Side-chain changes in a minibinder against a bacterial N-acetyltransferase

The target was UDP-4-amino-4,6-dideoxy-N-acetyl-beta-L-altrosamine N-acetyltransferase from Bacillaceae.

Target sequence: MIQIEDFKLSNLEQKDLNLILAWRNSDRIRSVMNSDETITIEQHTNWFHSLKDDKTKIANLCLYKNKPIGFIQFTNLNKLHRTCEWGFYIGEKTAPRGSGTVLGILALDYLYNELNMRKVSAYVLGFNLISLNYHKKLGFIEEGRLEKQILKNNQFEDLIIFGLFKERWQQYCAFLKKEVIKDFE

Starting minibinder sequence: MKELMETAADFGAQLAAAIDKVLAKGGEMTTDDRHDIQFYAFHHRRVARRVARRLQGLPDDDVDTGDY

Computed backbone of the complex, before any changes:
């Protein structure tokens, strides 16, 4: 049985880079990313150092009982429109069932309450049925479909655009925290 | 199973309440009403499928749970 209080988001530190890189380069994670290429340690390190100066990006770890299990990134943060995009993955195969859902709940609370965002967007490859249902589960609404937008495995894949407003999250969050976590009992 | 059935009942009650709200207005549906109905219908369907699968002795489907 998972409990939300066993999870937290934590600042990304240099000591975490090798773990995140290994996650990102695994076949399981790469198969659902827009790019199929592996990332070098040099590229990864440069990306990490760039976060200090890039106010449009925030990256965090998700911890379960103080152990890293996942990664969450907020991008295209726009203070004028109060919008951002998000993307995440659960890197540890041993993470308990429901970890992705708890990560999402924590991340939505963070972006709406701490980052003062009004709306978050997500972009999901059309064949990624788990992620499509994940976003619907959290209350995201499909706002569009870019047909055959992404070249993946020698096929052009659809890209689904989801959006979620703060007010809709506020309506659903208590119910999700109470009722959806039961799914993973 | 008891907790799963309670969850199904909770989503079903919320779906019914969302529908009753629209009917109380003579069927007029705002965008917010539509999204509420979509949200609770999605969750009710999701949990009902899990109940049906468990009654058949089948494991949960990761697509149905929407967790990675």
């Amino acid at each position: 049985m998972i409990q939300i209080e066993d999870f937290k988001l934590s600042n990304l530190e240099q000591k975490d880079l090798n773990l995140i890189l290994a996650w990102r380069n695994s076949d399981r994670i790469r198969s659902v990313m827009n790019s199929d290429e592996t990332i070098t340690i040099e590229q990864h390190t440069n990306w990490f150092h760039s976060l200090k100066d890039d106010k449009t990006k925030i990256a965090n770890l998700c911890l379960y009982k103080n152990k890293p299990i996942g990664f969450i990134q907020f991008t295209n943060l726009n203070k004028l429109h109060r919008t951002c995009e998000w993307g995440f993955y659960i890197g540890e195969k041993t993470a308990p069932r429901g970890s992705g859902t708890v990560l999402g709940i924590l991340a939505l609370d963070y972006l709406y309450n701490e980052l003062n965002m009004r709306k978050v967007s997500a972009y999901v490859l059309g064949f990624n049925l788990i992620s499509l249902n994940y976003h619907k589960k959290l209350g995201f609404i499909e706002e569009g479909r870019l047909e055959k937008q992404i070249l993946k495995n020698n096929q052009f894949e659809d890209l689904i655009i989801f959006g979620l407003f703060k007010e809709r999250w506020q309506q659903y969050c208590a119910f999700l925290k109470k009722e959806v976590i039961k799914d993973f009992e | 199973m008891k907790e799963l059935m309670e969850t199904a009942a909770d989503f079903g009650a919320q779906l019914a309440a969302a529908i009753d709200k629209v009917l109380a207005k003579g069927g007029e549906m705002t965008t917010d009403d539509r999204h509420d109905i979509q949200f609770y219908a999605f969750h009710h369907r999701r949990v009902a499928r899990r109940v049906a699968r468990r009654l058949q002795g089948l494991p949960d489907d990761d697509v149905d749970t929407g967790d990675y």

Every structure and binding outcome below was computed, and nothing was measured.

The first variant was Val63Leu/Gly66Asp, in the binder's tail loop. Val63 touched the target's Leu129 and made a backbone hydrogen bond to its Asn133, while the Gly66 backbone bonded to target Lys137. Predicted binding was indistinguishable from that of the starting design, which remained the current lead. Asp66 formed a salt bridge with target Lys137, but Leu63 found no steady partner, so gain and loss may have cancelled.

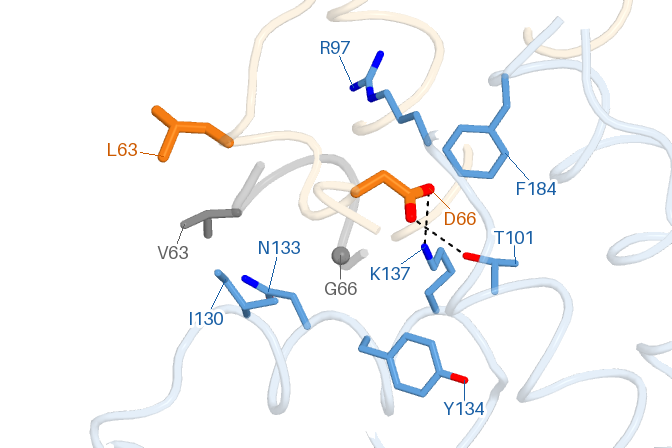
Val63Leu/Gly66Asp, with old side chains in gray, new ones in orange, and target residues including Thr101, Asn133 and Lys137 in blue. Dashes in these pictures mark polar contacts in a single prediction; the text follows the consensus of the predictions, so the two can differ.

His43Asn replaced a histidine in helix 2 that lay against the target's Lys137 and hydrogen-bonded to its backbone. For predicted binding, the mutation was highly beneficial, and this variant became the current lead. Asn43 kept the hydrogen bond while the binder shifted, bringing its Asp10 into a salt bridge with target Lys178. The smaller amide probably supplied the same bond while letting the helices settle more favorably.

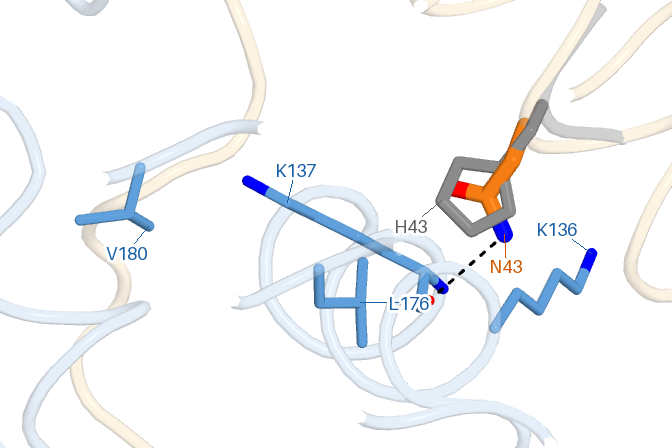
His43Asn beside the target's Lys136, Lys137 and Leu176.

Gln14Arg/Phe39Asn altered both helices. Gln14, in helix 1, touched the target's Phe175, and Phe39, in helix 2, rested on its Gly139 and Tyr172. The variant was predicted to perform worse than the current lead and was dropped. Arg14 kept the old contact, but Asn39 no longer reached target Gly139. A small polar group may have covered that surface poorly, although neither mutation was tested alone.

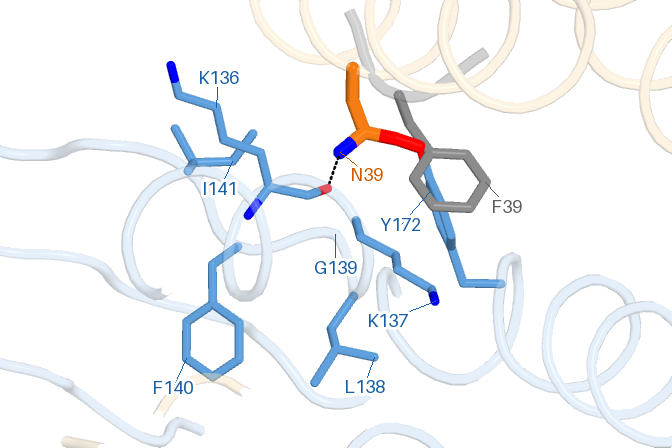
Phe39Asn with the target's Leu138, Gly139 and Tyr172.

Tyr40Phe removed the hydroxyl from a helix 2 ring lying against the target's Tyr172 and Phe175. Modelled recognition of the target was about equal to that of the current lead, which was retained. Phe40 touched the same aromatic residues, suggesting that the hydroxyl contributed little.

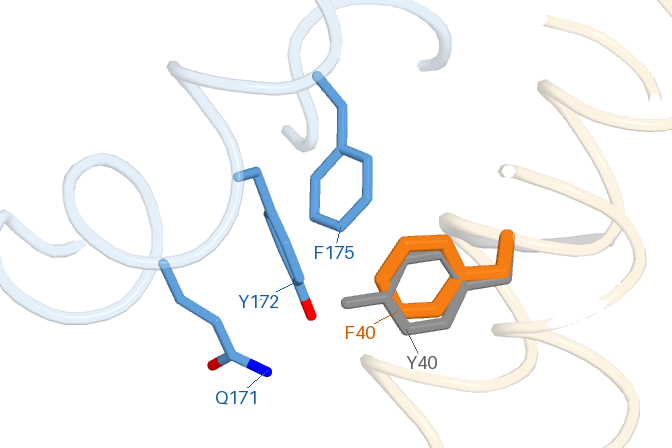
Tyr40Phe near the target's Gln171, Tyr172 and Phe175.

Next came Gln14Asn/Tyr68Asn. Gln14 contacted target Phe175, while Tyr68, at the tip of the tail, lay against target Phe88 and Tyr89 and shared a backbone hydrogen bond with the former. The binding prediction was essentially unchanged, and the current lead stayed. Asn14 kept its contact, and Asn68 gave up the ring packing but still bonded to the backbone of target Phe88. In this pose, hydrogen bonding apparently sufficed at the tip.

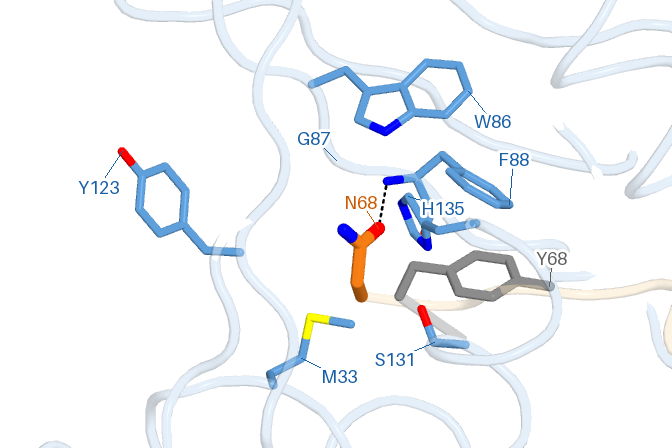
Tyr68Asn among the target's Gly87, Phe88 and Ser131.

Arg46Lys/Val63Leu changed helix 2 and the tail. Arg46 touched the target's Lys137 and formed a salt bridge with its Glu179, while Val63 now nestled among target Ile130, Asn133, Tyr134 and Lys137. Predicted binding worsened sharply, and the pair was discarded. The binder shifted, Lys46 paired with target Asp183, and Leu63 moved toward target Leu129. The binder's Asp10 and Arg50 also lost their salt bridges to target Lys178 and Glu179. Although both mutations preserved chemical class, their different shapes may have unsettled the whole arrangement.

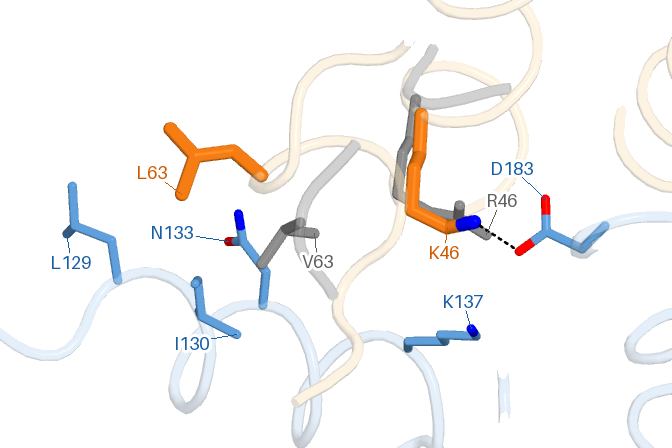
Arg46Lys/Val63Leu near the target's Leu129, Lys137 and Asp183, with the old binder laid onto the new pose.

Phe11Tyr/Asp61Asn involved a helix 1 ring that rested on the target's Phe175 and a tail aspartate that grazed its Arg97. Set against the current lead, the variant had superior predicted binding and took its place. In a shifted pose, Tyr11 kept the aromatic contact and hydrogen-bonded to target Glu179, and the binder's Phe39 reached target Leu176. Asn61 remained peripheral. A hydroxyl donating to a carboxylate offered a plausible explanation, but removing the tail charge could also have mattered.

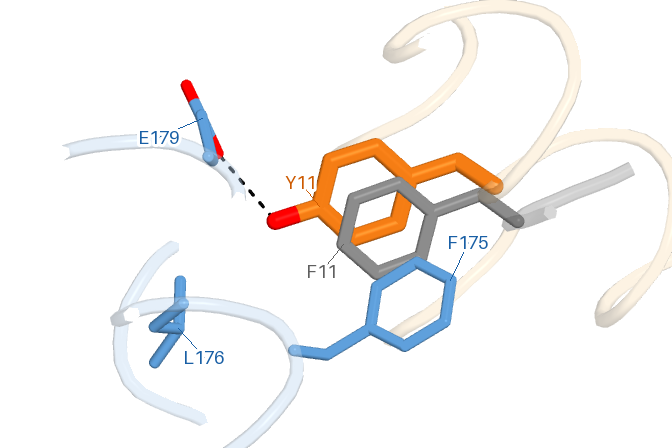
Phe11Tyr beside the target's Phe175, Leu176 and Glu179.

Phe42Asn/Tyr68Trp exchanged two aromatic residues. Phe42, in helix 2, lay across the target's Asn133, Lys136 and Lys137. Tyr68 now sat among target Phe88, Ile90, Gly100 and Tyr134, hydrogen-bonding to the backbone of that isoleucine. The pair was very harmful to predicted binding and was not kept. Asn42 scarcely reached the target lysines, and Trp68 moved toward target Met33 and Phe71. Lost packing along the lysines' hydrocarbon stems, a displaced tail, or both could have been responsible.

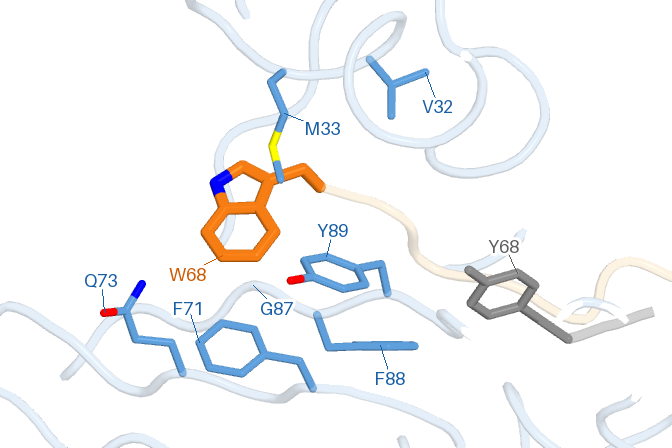
Tyr68Trp near the target's Met33, Phe71 and Phe88, with the old binder superimposed on the new pose.

Thr65Asp/Tyr68Asn was confined to the tail, where Thr65 touched target Asn133 and Lys137 and Tyr68 occupied its niche by target Phe88 and Tyr134. The variant was expected to perform worse than the current lead and was set aside. Asp65 gained a salt bridge with target Lys137, but Asn68 made only glancing contacts. Asparagine had been tolerated there earlier, so either the tyrosine mattered more in its newer position or Asp65 carried a cost of its own.

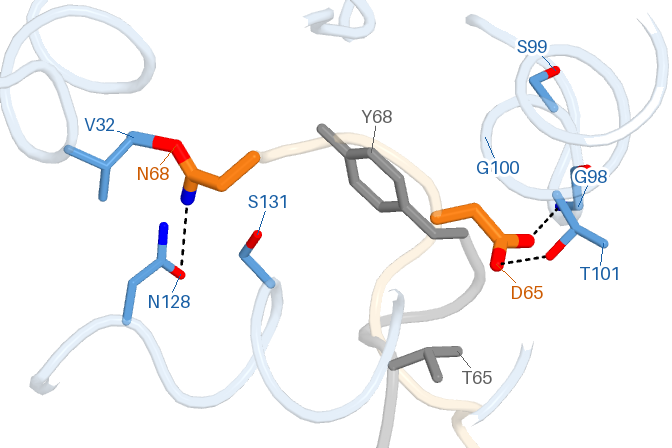
Thr65Asp/Tyr68Asn near the target's Val32, Thr101 and Ser131, with the old binder overlaid on the new pose.

In Glu3Ala/Phe39Arg, the original glutamate in helix 1 touched the target's Lys182 and Glu185, and the phenylalanine covered its Leu138, Gly139, Tyr172 and Leu176. Predicted recognition was poorer than in the current lead, which stood. Ala3 touched only target Lys182. The binder shifted, and Arg39 found hydrogen bonds but lay near the like charge of target Arg168. As with asparagine before, a polar residue at position 39 seemed ill suited to a largely nonpolar patch, though its effect was again not isolated.

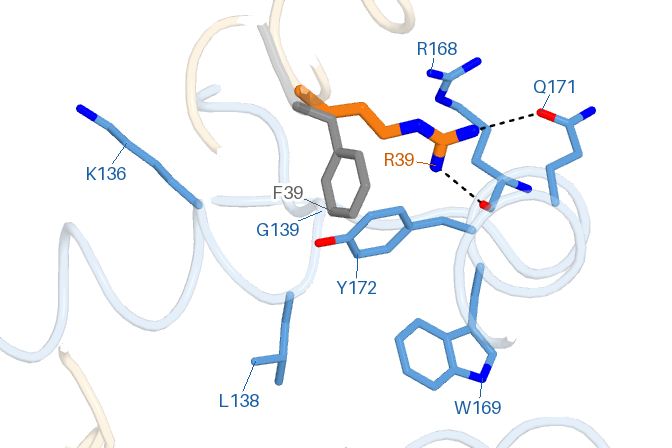
Phe39Arg among the target's Gly139, Arg168, Gln171 and Tyr172.

Asn43Asp/Tyr68Thr replaced the amide bonded to the backbone of target Lys137 and the ring lodged by target Phe88, Ile90 and Tyr134. Computed binding was greatly weakened relative to the current lead, and neither mutation was carried forward. Asp43 lost the hydrogen bond, as expected for a carboxylate that cannot donate to a backbone carbonyl. Thr68 left the niche and merely brushed target Arg97. Either loss could have contributed.

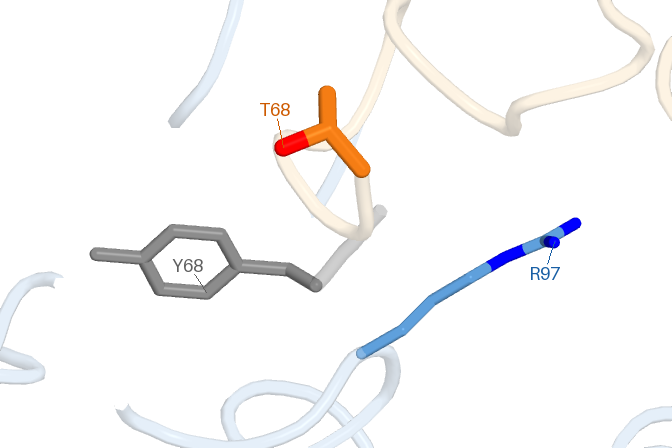
Tyr68Thr and the target's Arg97, with the old binder laid onto the new pose.

Thr7Glu/Tyr68Arg changed a helix 1 threonine touching target Glu179, together with the same niche-filling tyrosine. Predicted binding worsened, so the current lead remained. Glu7 placed a negative charge beside target Glu179. Arg68 contacted target Ile130 and Tyr134 but lacked the bond to the target's Ile90 backbone. Charge repulsion and a poorer fit at the tip were both reasonable explanations.

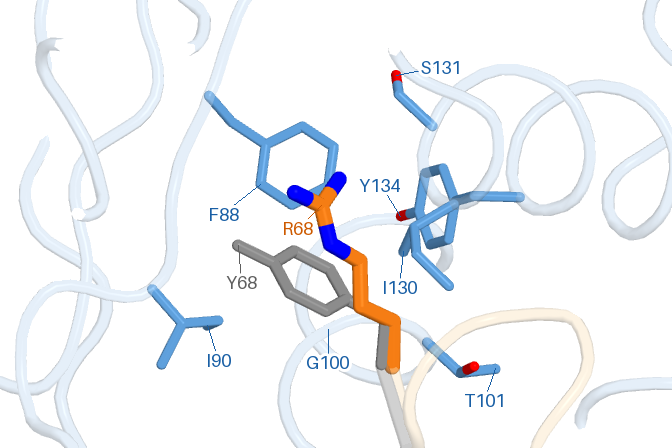
Tyr68Arg among the target's Phe88, Ile90, Ile130 and Tyr134.

Tyr11Lys/Arg50Lys put a lysine in each helix. Tyr11 had rested on target Phe175 and bonded to target Glu179, while Arg50 paired with target Asp183. Compared with the current lead, the variant had far inferior predicted binding and was rejected. Yet Lys11 touched the same neighbors and formed a salt bridge with target Glu179, and Lys50 kept the pairing with target Asp183. The contacts did not readily explain so large a drop.

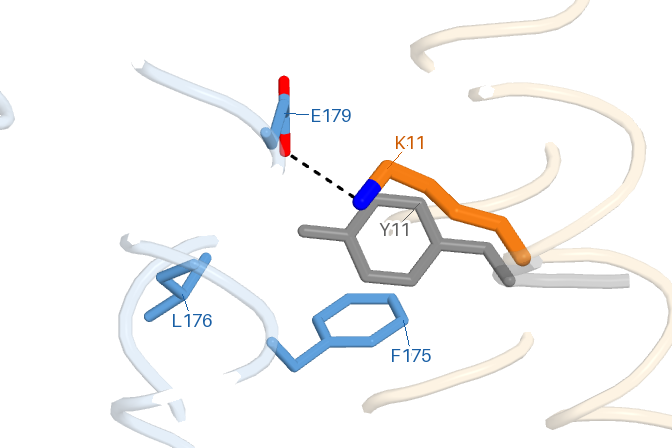
Tyr11Lys beside the target's Phe175, Leu176 and Glu179.

Glu3Ser removed an acid that touched the target's Lys182 and its similarly charged Glu185. For predicted binding this was inconsequential, and it was not adopted. Ser3 hardly reached either residue, so any relief from repulsion may have been offset by lost contact.

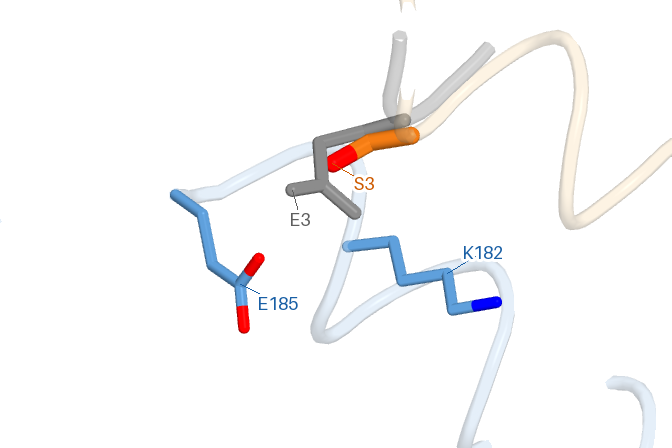
Glu3Ser near the target's Lys182 and Glu185.

Asp10Leu replaced a helix 1 aspartate that formed salt bridges with target Lys178 and Lys182. The variant was predicted to perform on par with the current lead, which was kept. Leu10 leaned against target Phe175 instead, apparently trading charge pairing for a nonpolar contact of similar worth.

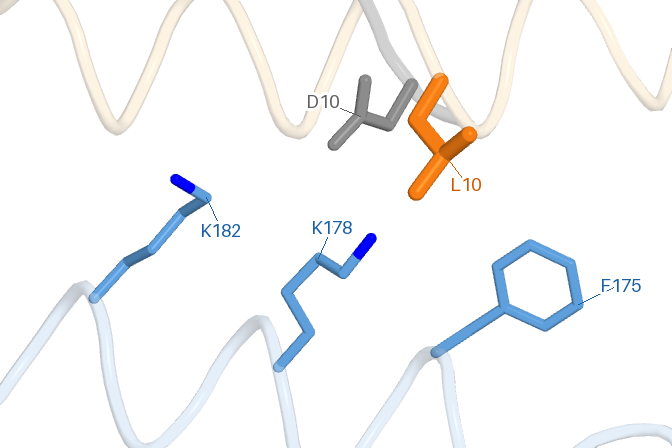
Asp10Leu with the target's Phe175, Lys178 and Lys182.

Asp36Ala shortened a helix 2 side chain that hydrogen-bonded to target Gln171 and Tyr172. Modelled recognition roughly matched that of the current lead, and the mutation was left out. Ala36 retained only the backbone bond to target Tyr172. The side-chain bonds probably added little, as often happens when water can satisfy the same groups.

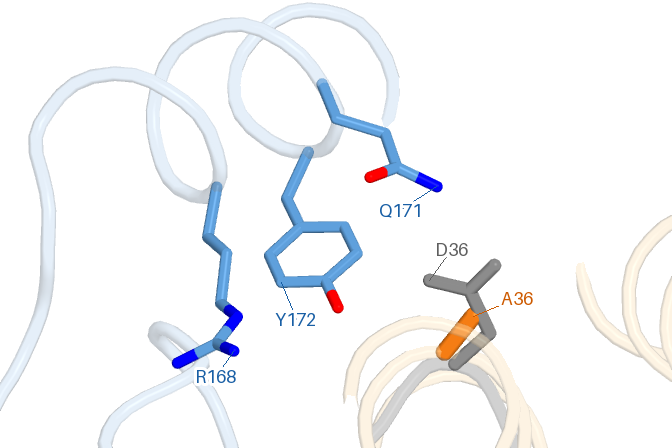
Asp36Ala near the target's Arg168, Gln171 and Tyr172.

Glu3Lys/Tyr40Phe reversed the charge beside target Lys182 and Glu185 and removed the hydroxyl from a ring then touching only target Tyr172. The binding prediction improved, making this variant the current lead. Lys3 formed a salt bridge with target Glu185, and Phe40 contacted both Tyr172 and Phe175 of the target. Since Glu3Ser and Tyr40Phe had each been neutral, turning repulsion into attraction was a likely contributor. However, Tyr40Phe had been tested in an earlier lead, so the credit belonged to the pair.

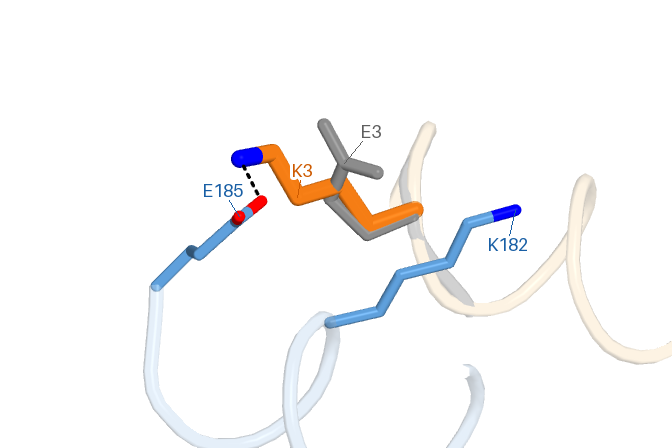
Glu3Lys beside the target's Lys182 and Glu185.

Asp10Ile again replaced the aspartate paired with target Lys178 and Lys182. Predicted binding held, and the current lead stayed in place. Like leucine, Ile10 exchanged the salt bridges for contact with target Phe175, supporting the inference that either chemistry served here.

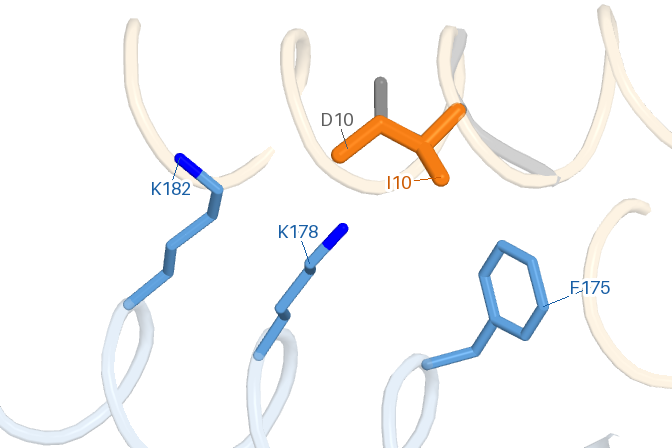
Asp10Ile with the target's Phe175, Lys178 and Lys182.

The best design overall carried Glu3Lys/Phe11Tyr/Tyr40Phe/His43Asn/Asp61Asn. It was predicted to bind far better than the starting design, and its interface was modelled with confidence.

Final sequence: MKKLMETAADYGAQLAAAIDKVLAKGGEMTTDDRHDIQFFAFNHRRVARRVARRLQGLPDNDVDTGDY

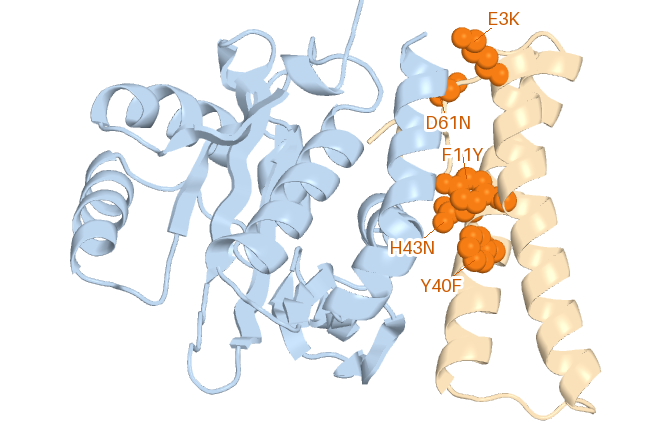
The whole final complex, with the target in pale blue, the binder in pale orange, and side chains that differ from the start as orange spheres.

Taken together, the predictions favored a binder with aromatic side chains against the target's Tyr172, Phe175 and Leu176, supplied by tyrosine at binder position 11 and phenylalanine at 39 and 40. They also favored keeping the binder's Phe42 across target Lys136 and Lys137, and its Tyr68 in the niche by target Phe88 and Tyr134. The clearest preference was for asparagine at binder position 43, a small neutral donor to the target's Lys137 backbone. Toward the target's acidic Glu179, Asp183 and Glu185, the best model presented lysine at position 3 and arginine at 46 and 50. Binder position 10 accepted either aspartate or a branched nonpolar residue, and position 36 tolerated alanine.

The predictions disfavored variants with polar replacements at binder positions 39 or 42, acids at 7 or 43, lysine at 11, 46 or 50, or a substitute for Tyr68 once it had settled into its niche. All of those warnings came from paired mutations, so they were less certain for any single position than the preference for Asn43.